Q: The target is a YolD-like family protein from the Terrabacteria group: MSRGMKKFLPFASLKEQALFLAEMQQQKKRVEKPTLSEDQCAEINRVLSEYTGETVLIYYYNRGFIKTHQAKIKKIDTLYKRLVFTDLTVSFTNLLHIEII

The starting antibody Fv, numbered sequentially along each chain, is: VH: DVQLQESGPSLVKPSQTLSLTCSVTGDSISFKRWSWIRKFPGNRLEYMGYVLINGITLYNPSLKSRISITRDTSKNQYYLDLNSVTTEDTATYYCANINYGYWGQGTLVTVSA VL: DIVLTQSPATLSVTPGNSVSLSCRASQSVEDFLHWYQQKSHESPRLLIKAGDKLLSGIPSRFSGSGSGTDFTLSINSVETEDFGMYFCQQSIALLYTFGGGTKLEIK

Here is the predicted structure of the unmutated complex.
């Protein structure tokens, strides 16, 4: 079993399936996790510290791929160092970019 | 006070590489997505792609492997390279940050023998 | 690709009259739909973000409406400076697409 599970799971919407397919087309091979400069980390921290509920676009590292997500942040969890969205949680160590859209 | 300015040749021969530079003043390119867009004769706009940090890019599949978008943060510039051009690549080329509404003035590139 | 279809292709109007321009998306773009004006020999100018949010410095005679797949740009009492091309653009997918444009010209 690759990654411990091999069962069909229905997706909630065709939009989610289309986004996954488009993302896969753009990420055909694994990459190493990018290293952020101190200035890049500082910019991410600034955007998060100033967040007031806007929709964001994030780039994050996930198991050899750089992925994106567009949503409002449900919780900025500084205790566990993660961004919580309705259907996704991203550790700060995997967060590569954030912008307000 | 953010300004974008395209520079490069206005005439390119078929089969050559089209190379353009976007110079950005008034903001650092380090933390934003920077795009190239072109407008064909007849007013059709095509999004070509962007470059972000750490070599993260997105390219329009219609351009396949002909396109490369790169950046140089020390010069605060980013670049378009489009290989193997044909007359169908004749267009006005814009550099832009779409999310913020920043556009260069555009540069017409004609591909002709 | 998400296809944006603008209509009409050309719209002739006498200054002082009001017009509406249509943009239809091939699938829902939610409110991630934006409107641009482009005059001859100029770069595109962002007018309206997210369907209905007028940018600072844009005259109040411009307004946007719609969500999902059907969007409208309205210009109340067209002025001579408003003639030119108008484009819609979606940002729900990172591969952005533009509509074919509507040319607004003097009648």
């Amino acid at each position: 079993m690759s990654r411990g599970m091999k069962k069909f799971l229905p997706f909630a919407s065709l939009k989610e399936q289309a986004l996954f397919l488009a993302e896969m087309q753009q990420q055909k091979k694994r990459v190493e996790k990018p290293t952020l400069s101190e200035d890049q980390c500082a910019e991410i921290n600034r955007v998060l510290s100033e967040y007031t509920g806007e929709t964001v676009l994030i780039y994050y590292y996930n198991r050899g791929f750089i992925k994106t997500h567009q949503a409002k942040i449900k919780k900025i969890d500084t205790l566990y160092k993660r961004l919580v969205f309705t259907d996704l949680t991203v550790s700060f160590t995997n967060l590569l970019h954030i912008e307000i859209i | 006070d953010v300004q974008l300015q395209e520079s490069g040749p206005s005439l390119v021969k078929p089969s050559q590489t089209l190379s353009l530079t976007c110079s950005v003043t008034g903001d650092s390119i380090s933390f934003k997505r920077w795009s190239w867009i072109r407008k064909f004769p007849g007013n059709r706009l095509e999004y070509m792609g962007y470059v972000l940090i750490n070599g993260i890019t997105l390219y329009n599949p219609s351009l396949k492997s002909r396109i490369s978008i790169t950046r140089d943060t020390s010069k605060n510039q980013y670049y378009l390279d489009l290989n193997s051009v044909t007359t169908e690549d004749t267009a006005t080329y814009y550099c832009a940050n779409i999310n913020y509404g920043y556009w260069g003035q555009g540069t017409l590139v004609t591909v002709s023998a | 690709d998400i296809v944006l279809t603008q209509s009409p292709a050309t719209l002739s109007v006498t200054p002082g009259n009001s017009v509406s321009l249509s943009c239809r998306a091939s699938q829902s773009v939610e409110d991630f739909l934006h409107w641009y004006q482009q005059k001859s020999h100029e770069s595109p100018r962002l007018l309206i973000k997210a369907g209905d949010k007028l940018l600072s410095g844009i005259p109040s005679r411009f307004s946007g409406s719609g969500s999902g797949t059907d969007f409208t740009l309205s210009i109340n009492s067209v002025e001579t400076e408003d003639f030119g091309m108008y484009f819609c653009q979606q940002s729900i997918a990172l591969l952005y697409t533009f509509g074919g444009g509507t040319k607004l010209e003097i009648k």

A: Every structure and binding change here is predicted by computation, and none is confirmed by measurement.

Q: Does heavy-chain I53T+N99Y with light-chain S91R+L94Y reduce predicted affinity?

A: Yes, it seems to fall sharply, and no reliable pose emerges. Heavy-chain Asn99, in CDR-H3, hydrogen-bonds to target Glu99 and the Ile100 backbone, while light-chain Leu94 rests on target Leu57 and Thr68. Tyrosines may crowd these sites, but four mutations share the blame.

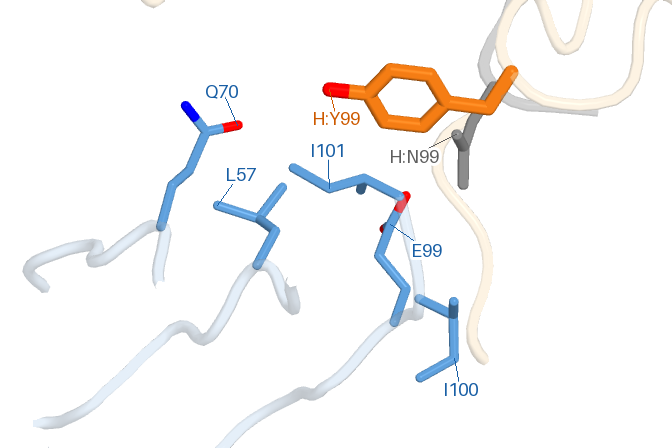
Heavy-chain N99Y is overlaid on the earlier pose near target Glu99, Ile100 and Ile101, with the old side chain gray, the new orange and the target blue. Here and below, any dashes link polar atoms that lie close in one sampled model; a bond that most other predictions lack is treated as absent in the text.

Q: Tell me whether heavy-chain Y59M with light-chain S91D gains or loses affinity.

A: It loses much of its predicted affinity and has no dependable pose. The original residues only graze target Gln26 and Gln70, respectively, so the contacts don't explain this.

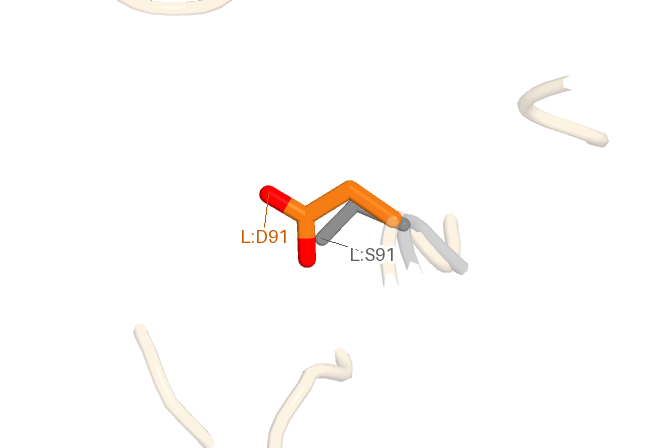
Light-chain S91D is overlaid on the earlier pose, with no target residue close enough to draw.

Q: Does the binder attach better after heavy-chain Y59I with light-chain F32W+I92L+L94I?

A: No, it is predicted to attach far less well, in no clear position. Light-chain Phe32 lies against target Thr55 and Ile101, and the light-chain Ile92 backbone bonds to target Gln70. Tryptophan might be too bulky, though nothing isolates it.

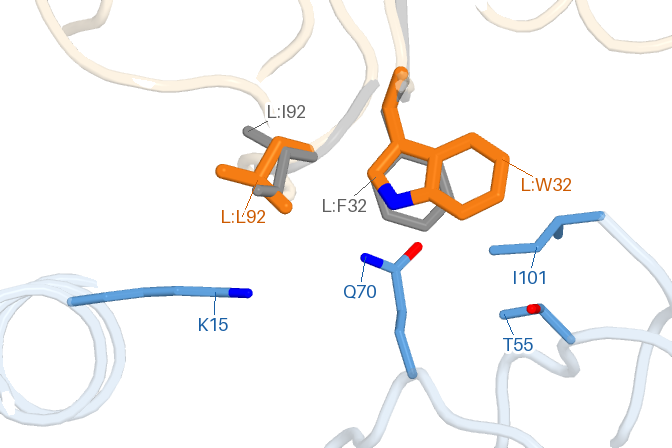
Light-chain F32W+I92L is overlaid on the earlier pose near target Lys15, Thr55, Gln70 and Ile101.

Q: Does heavy-chain Y100R with light-chain L95P retain less affinity than the reference, our best design so far?

A: Yes, far less is predicted, and the pose is uncertain. Neither original residue steadily touches the target. Proline could reshape CDR-L3, but the contacts offer no explanation.

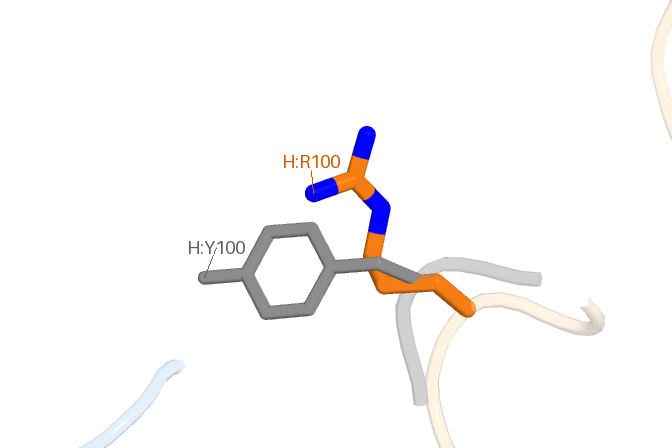
Heavy-chain Y100R is shown with no target residue close enough to draw.

Q: Does heavy-chain L52Q+L58G reduce the binder's hold?

A: Yes, the modelled hold is greatly reduced, without a trustworthy pose. In CDR-H2, Leu52 sits against target Tyr59 and His97, while Leu58 only brushes target Gln26. Polar glutamine may suit those rings poorly, and glycine may loosen the loop.

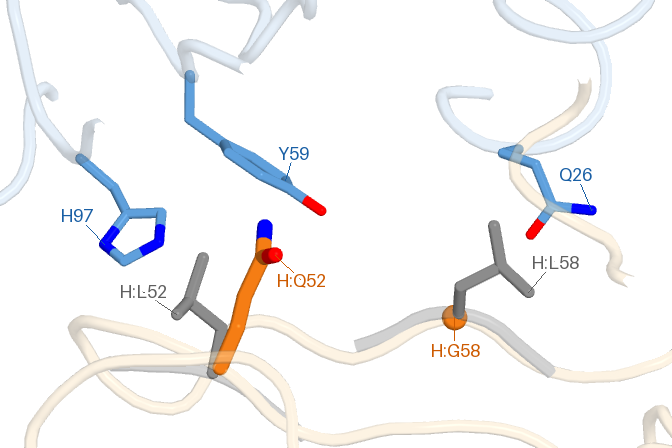
Heavy-chain L52Q+L58G is overlaid on the earlier pose near target Gln26, Tyr59 and His97.

Q: What's the likely effect of heavy-chain N54F+Y100R?

A: Likely a gain in binding, and this becomes the reference. Heavy-chain Asn54 touches only target Pro34, whereas phenylalanine also reaches Leu36 and Leu96, plausibly covering a hydrophobic patch. Heavy-chain Arg100 comes near the like-charged target Arg46. The ring looks the likelier contributor, but it is never tried alone.

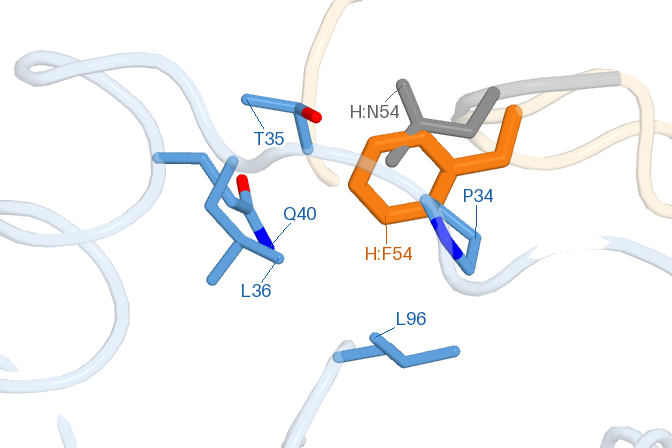
Heavy-chain N54F is shown with target Pro34, Leu36, Gln40 and Leu96.

Q: Does heavy-chain R33M+Y50R+I56V with light-chain L94I reduce affinity?

A: Yes, predicted affinity drops steeply, and the binder cannot be placed reliably. Heavy-chain Arg33 forms a salt bridge with target Glu99, and heavy-chain Tyr50 hydrogen-bonds to target Tyr59. Methionine cannot supply that charge pair, which may be part of the cost.

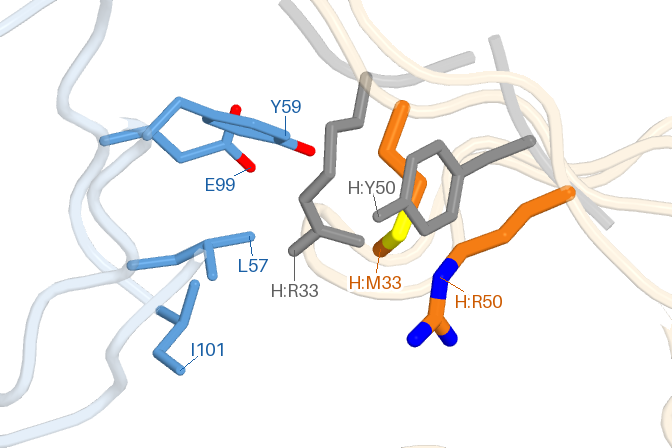
Heavy-chain R33M+Y50R is shown with target Leu57, Tyr59, Glu99 and Ile101.

Q: Tell me whether heavy-chain F31Y+I56L gains or loses affinity.

A: It loses heavily in the prediction. Yet the new tyrosine still meets target Asp39, Gln40 and Glu43, and the leucine still meets target Tyr59 and Ile66. Heavy-chain Arg33 leaves target Tyr59 and light-chain Phe32 leaves target Gln70, but these small shifts hardly explain the drop.

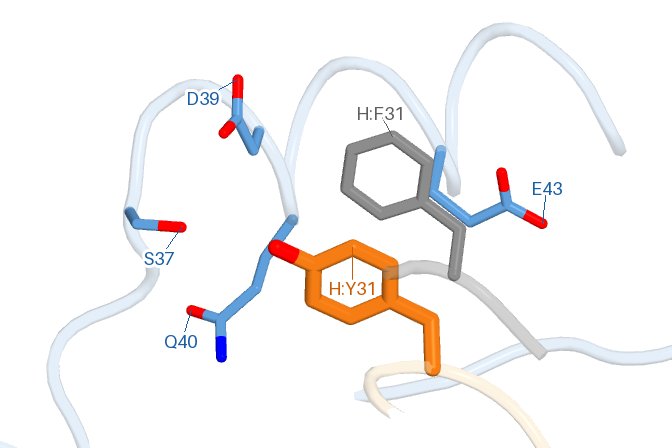
Heavy-chain F31Y is shown with target Ser37, Asp39, Gln40 and Glu43.

Q: Does the binder attach better after heavy-chain F31I+R33V+L52M with light-chain S91N?

A: No, computed attachment is much worse, with no convincing pose. Replacing heavy-chain Arg33 again removes the charged partner of target Glu99. That suggests the salt bridge matters, although other mutations accompany both replacements.

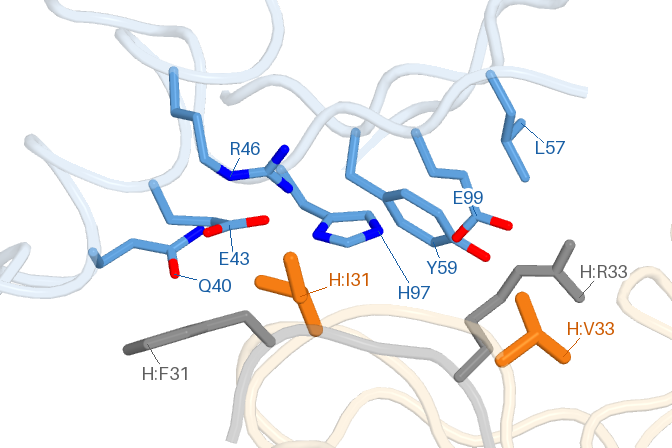
Heavy-chain F31I+R33V is overlaid on the earlier pose near target Gln40, Glu43, Leu57 and Glu99.

Q: Does heavy-chain Y50F+I56F with light-chain I92T+L94G retain less affinity than the reference?

A: Yes, it is expected to retain far less, and its placement is unresolved. Heavy-chain Phe50 lacks the hydroxyl for bonding to target Tyr59, and light-chain Gly94 has no side chain to cover target Leu57. Either could matter, as could a bulky ring beside target Ile66.

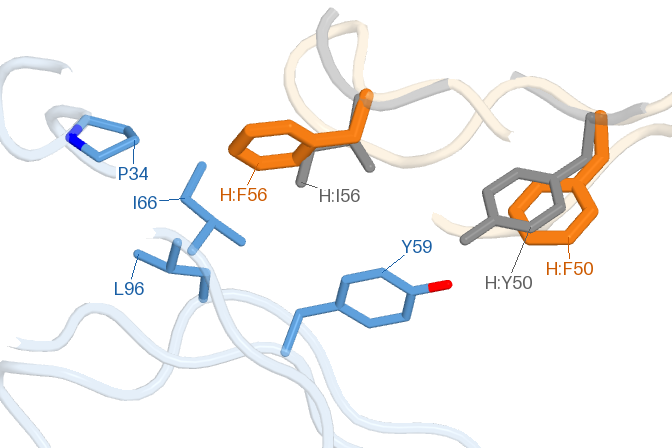
Heavy-chain Y50F+I56F is overlaid on the earlier pose near target Pro34, Tyr59, Ile66 and Leu96.

Q: Does heavy-chain S30T+I53D+N99S with light-chain I92F reduce the hold?

A: No, the predicted hold becomes firmer, making this the reference. The pose shifts. Light-chain Ile92 only skims target Gln70, but phenylalanine bonds to it through the backbone and lies along the helix carrying Leu14, Lys15 and Ala18. Heavy-chain Thr30 newly touches target Gln40, and heavy-chain Asp53 adds a hydrogen bond there. These gains may outweigh the hydrogen bonds lost with heavy-chain Asn99.

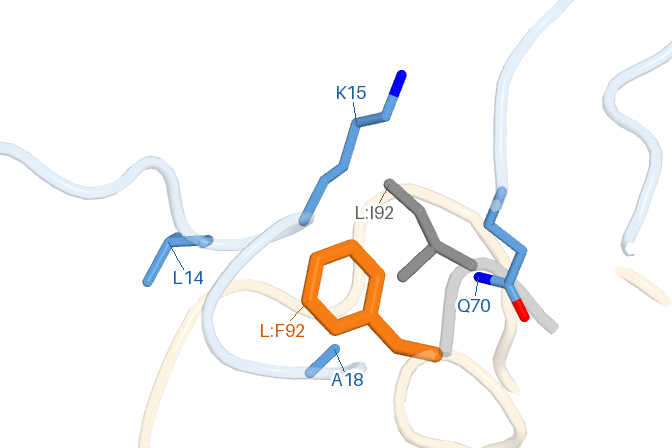
Light-chain I92F is shown with target Leu14, Lys15, Ala18 and Gln70.

Q: What's the likely effect of heavy-chain F31Y+D53Y with light-chain S28M+L94S?

A: Likely a large loss in binding. The pose moves, and heavy-chain Tyr31 gives up phenylalanine's contacts with target Ile44, His97 and Ile98. Heavy-chain Tyr53 trades the bond to target Gln40 for bonds to Leu96 and His97. Light-chain Ser94 abandons target Leu19 and Leu57, so lost hydrophobic contact may contribute.

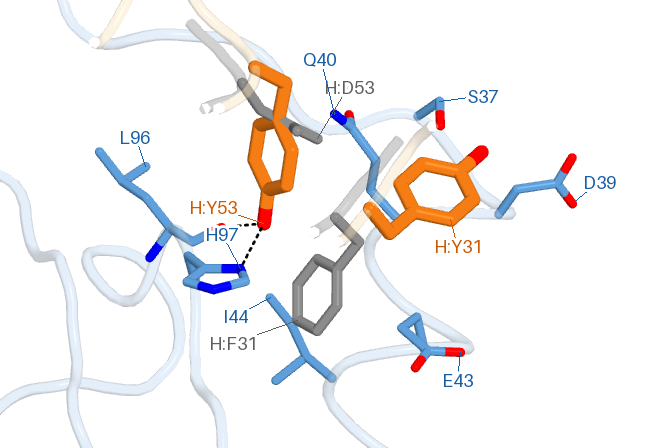
Heavy-chain F31Y+D53Y is shown with target Gln40, Glu43, Ile44, Leu96 and His97.

Q: Does heavy-chain F31G with light-chain F32L reduce affinity?

A: No, predicted affinity increases, and both mutations enter the reference. Heavy-chain Gly31 gives up the ring's contacts but bonds through its backbone to target His97, while neighboring Lys32 gains a salt bridge with target Glu43. Removing the ring may let CDR-H1 settle closer. Light-chain Leu32 keeps target Thr55 and Ile101, and its share is unknown.

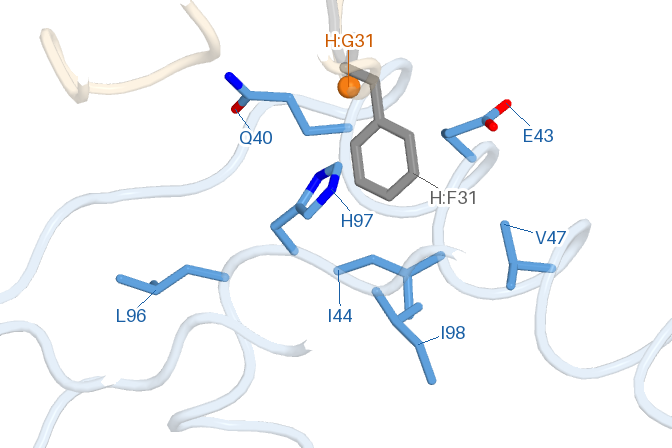
Heavy-chain F31G is shown with target Glu43, Ile44, His97 and Ile98.

Q: Tell me whether heavy-chain T30S+L58F with light-chain F92N+L95P gains or loses affinity.

A: Neither; computed affinity is about unchanged, so the reference stays. Light-chain Asn92 keeps the backbone bond to target Gln70 but leaves the helix, and heavy-chain Phe58 and light-chain Pro95 lose target Leu21. Heavy-chain Ser28 gains a bond to target Asp39, which scarcely explains why so much lost contact is tolerated.

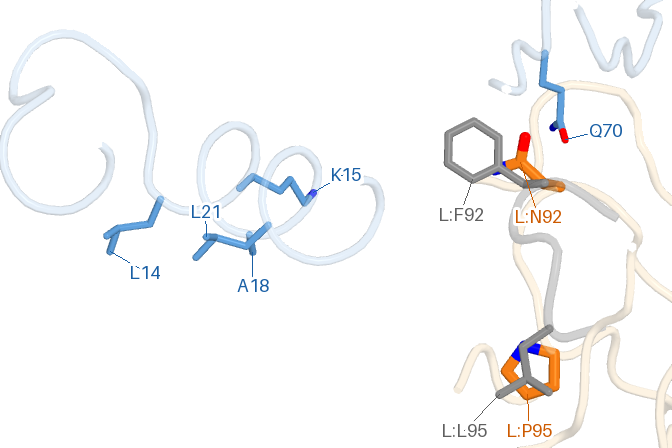
Light-chain F92N+L95P is shown with target Leu14, Lys15, Ala18, Leu21 and Gln70.

Q: Does the binder attach better after heavy-chain T30S+G31N+D53E with light-chain F92Y?

A: No, it is predicted to attach about as before, and the reference stands. Heavy-chain Asn31 adds hydrogen bonds to target Gln40, Leu96 and His97, and heavy-chain Glu53 preserves the Gln40 bond. Light-chain Tyr92 loses the helix contacts, so gains and losses may cancel.

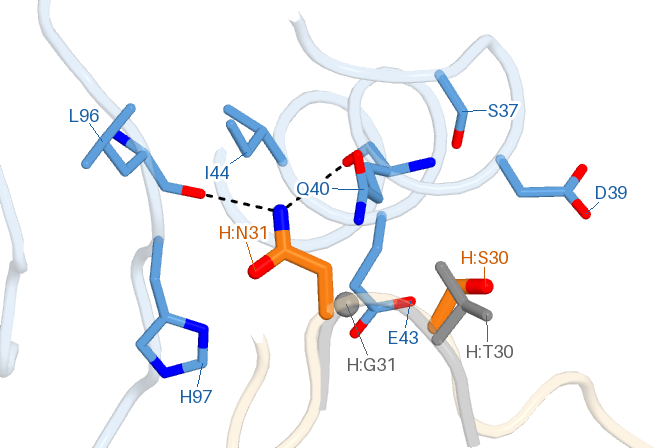
Heavy-chain T30S+G31N is shown with target Asp39, Gln40, Leu96 and His97.

Q: Which design is best overall?

A: The one carrying heavy-chain S30T+F31G+I53D+N54F+N99S+Y100R and light-chain F32L+I92F. It has a confident modelled interface and is predicted to bind far better than the start: VH: DVQLQESGPSLVKPSQTLSLTCSVTGDSITGKRWSWIRKFPGNRLEYMGYVLDFGITLYNPSLKSRISITRDTSKNQYYLDLNSVTTEDTATYYCANISRGYWGQGTLVTVSA VL: DIVLTQSPATLSVTPGNSVSLSCRASQSVEDLLHWYQQKSHESPRLLIKAGDKLLSGIPSRFSGSGSGTDFTLSINSVETEDFGMYFCQQSFALLYTFGGGTKLEIK

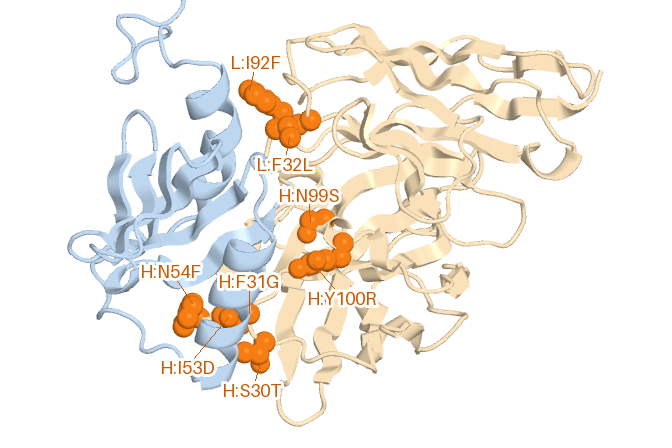
The final complex is shown with the target pale blue, the binder pale orange and the changed side chains as orange spheres.

Q: What does this target want from a binder?

A: The predictions favor a heavy chain that pairs charges and covers hydrophobic patches. Its Arg33, Lys32 and Arg100 meet target Glu99, Glu43 and Glu50, respectively. Its Tyr50, Leu52 and Ile56 surround target Tyr59, and its Phe54 covers target Pro34, Leu36 and Leu96. Heavy-chain position 31 suits glycine or asparagine, bonding to target His97, and position 53 suits an acid bonding to target Gln40.

In the light chain, they favor leucine at 32 against target Ile101 and at 94 against target Leu19 and Leu57. Position 92 keeps its backbone bond to target Gln70 with several side chains, so phenylalanine seems dispensable.

They disfavor tyrosine at heavy-chain 31 and replacing heavy-chain Arg33, Tyr50, Leu52 or Ile56, or light-chain Ser91 or Leu94. Every step combines mutations, so each single-position preference remains an inference.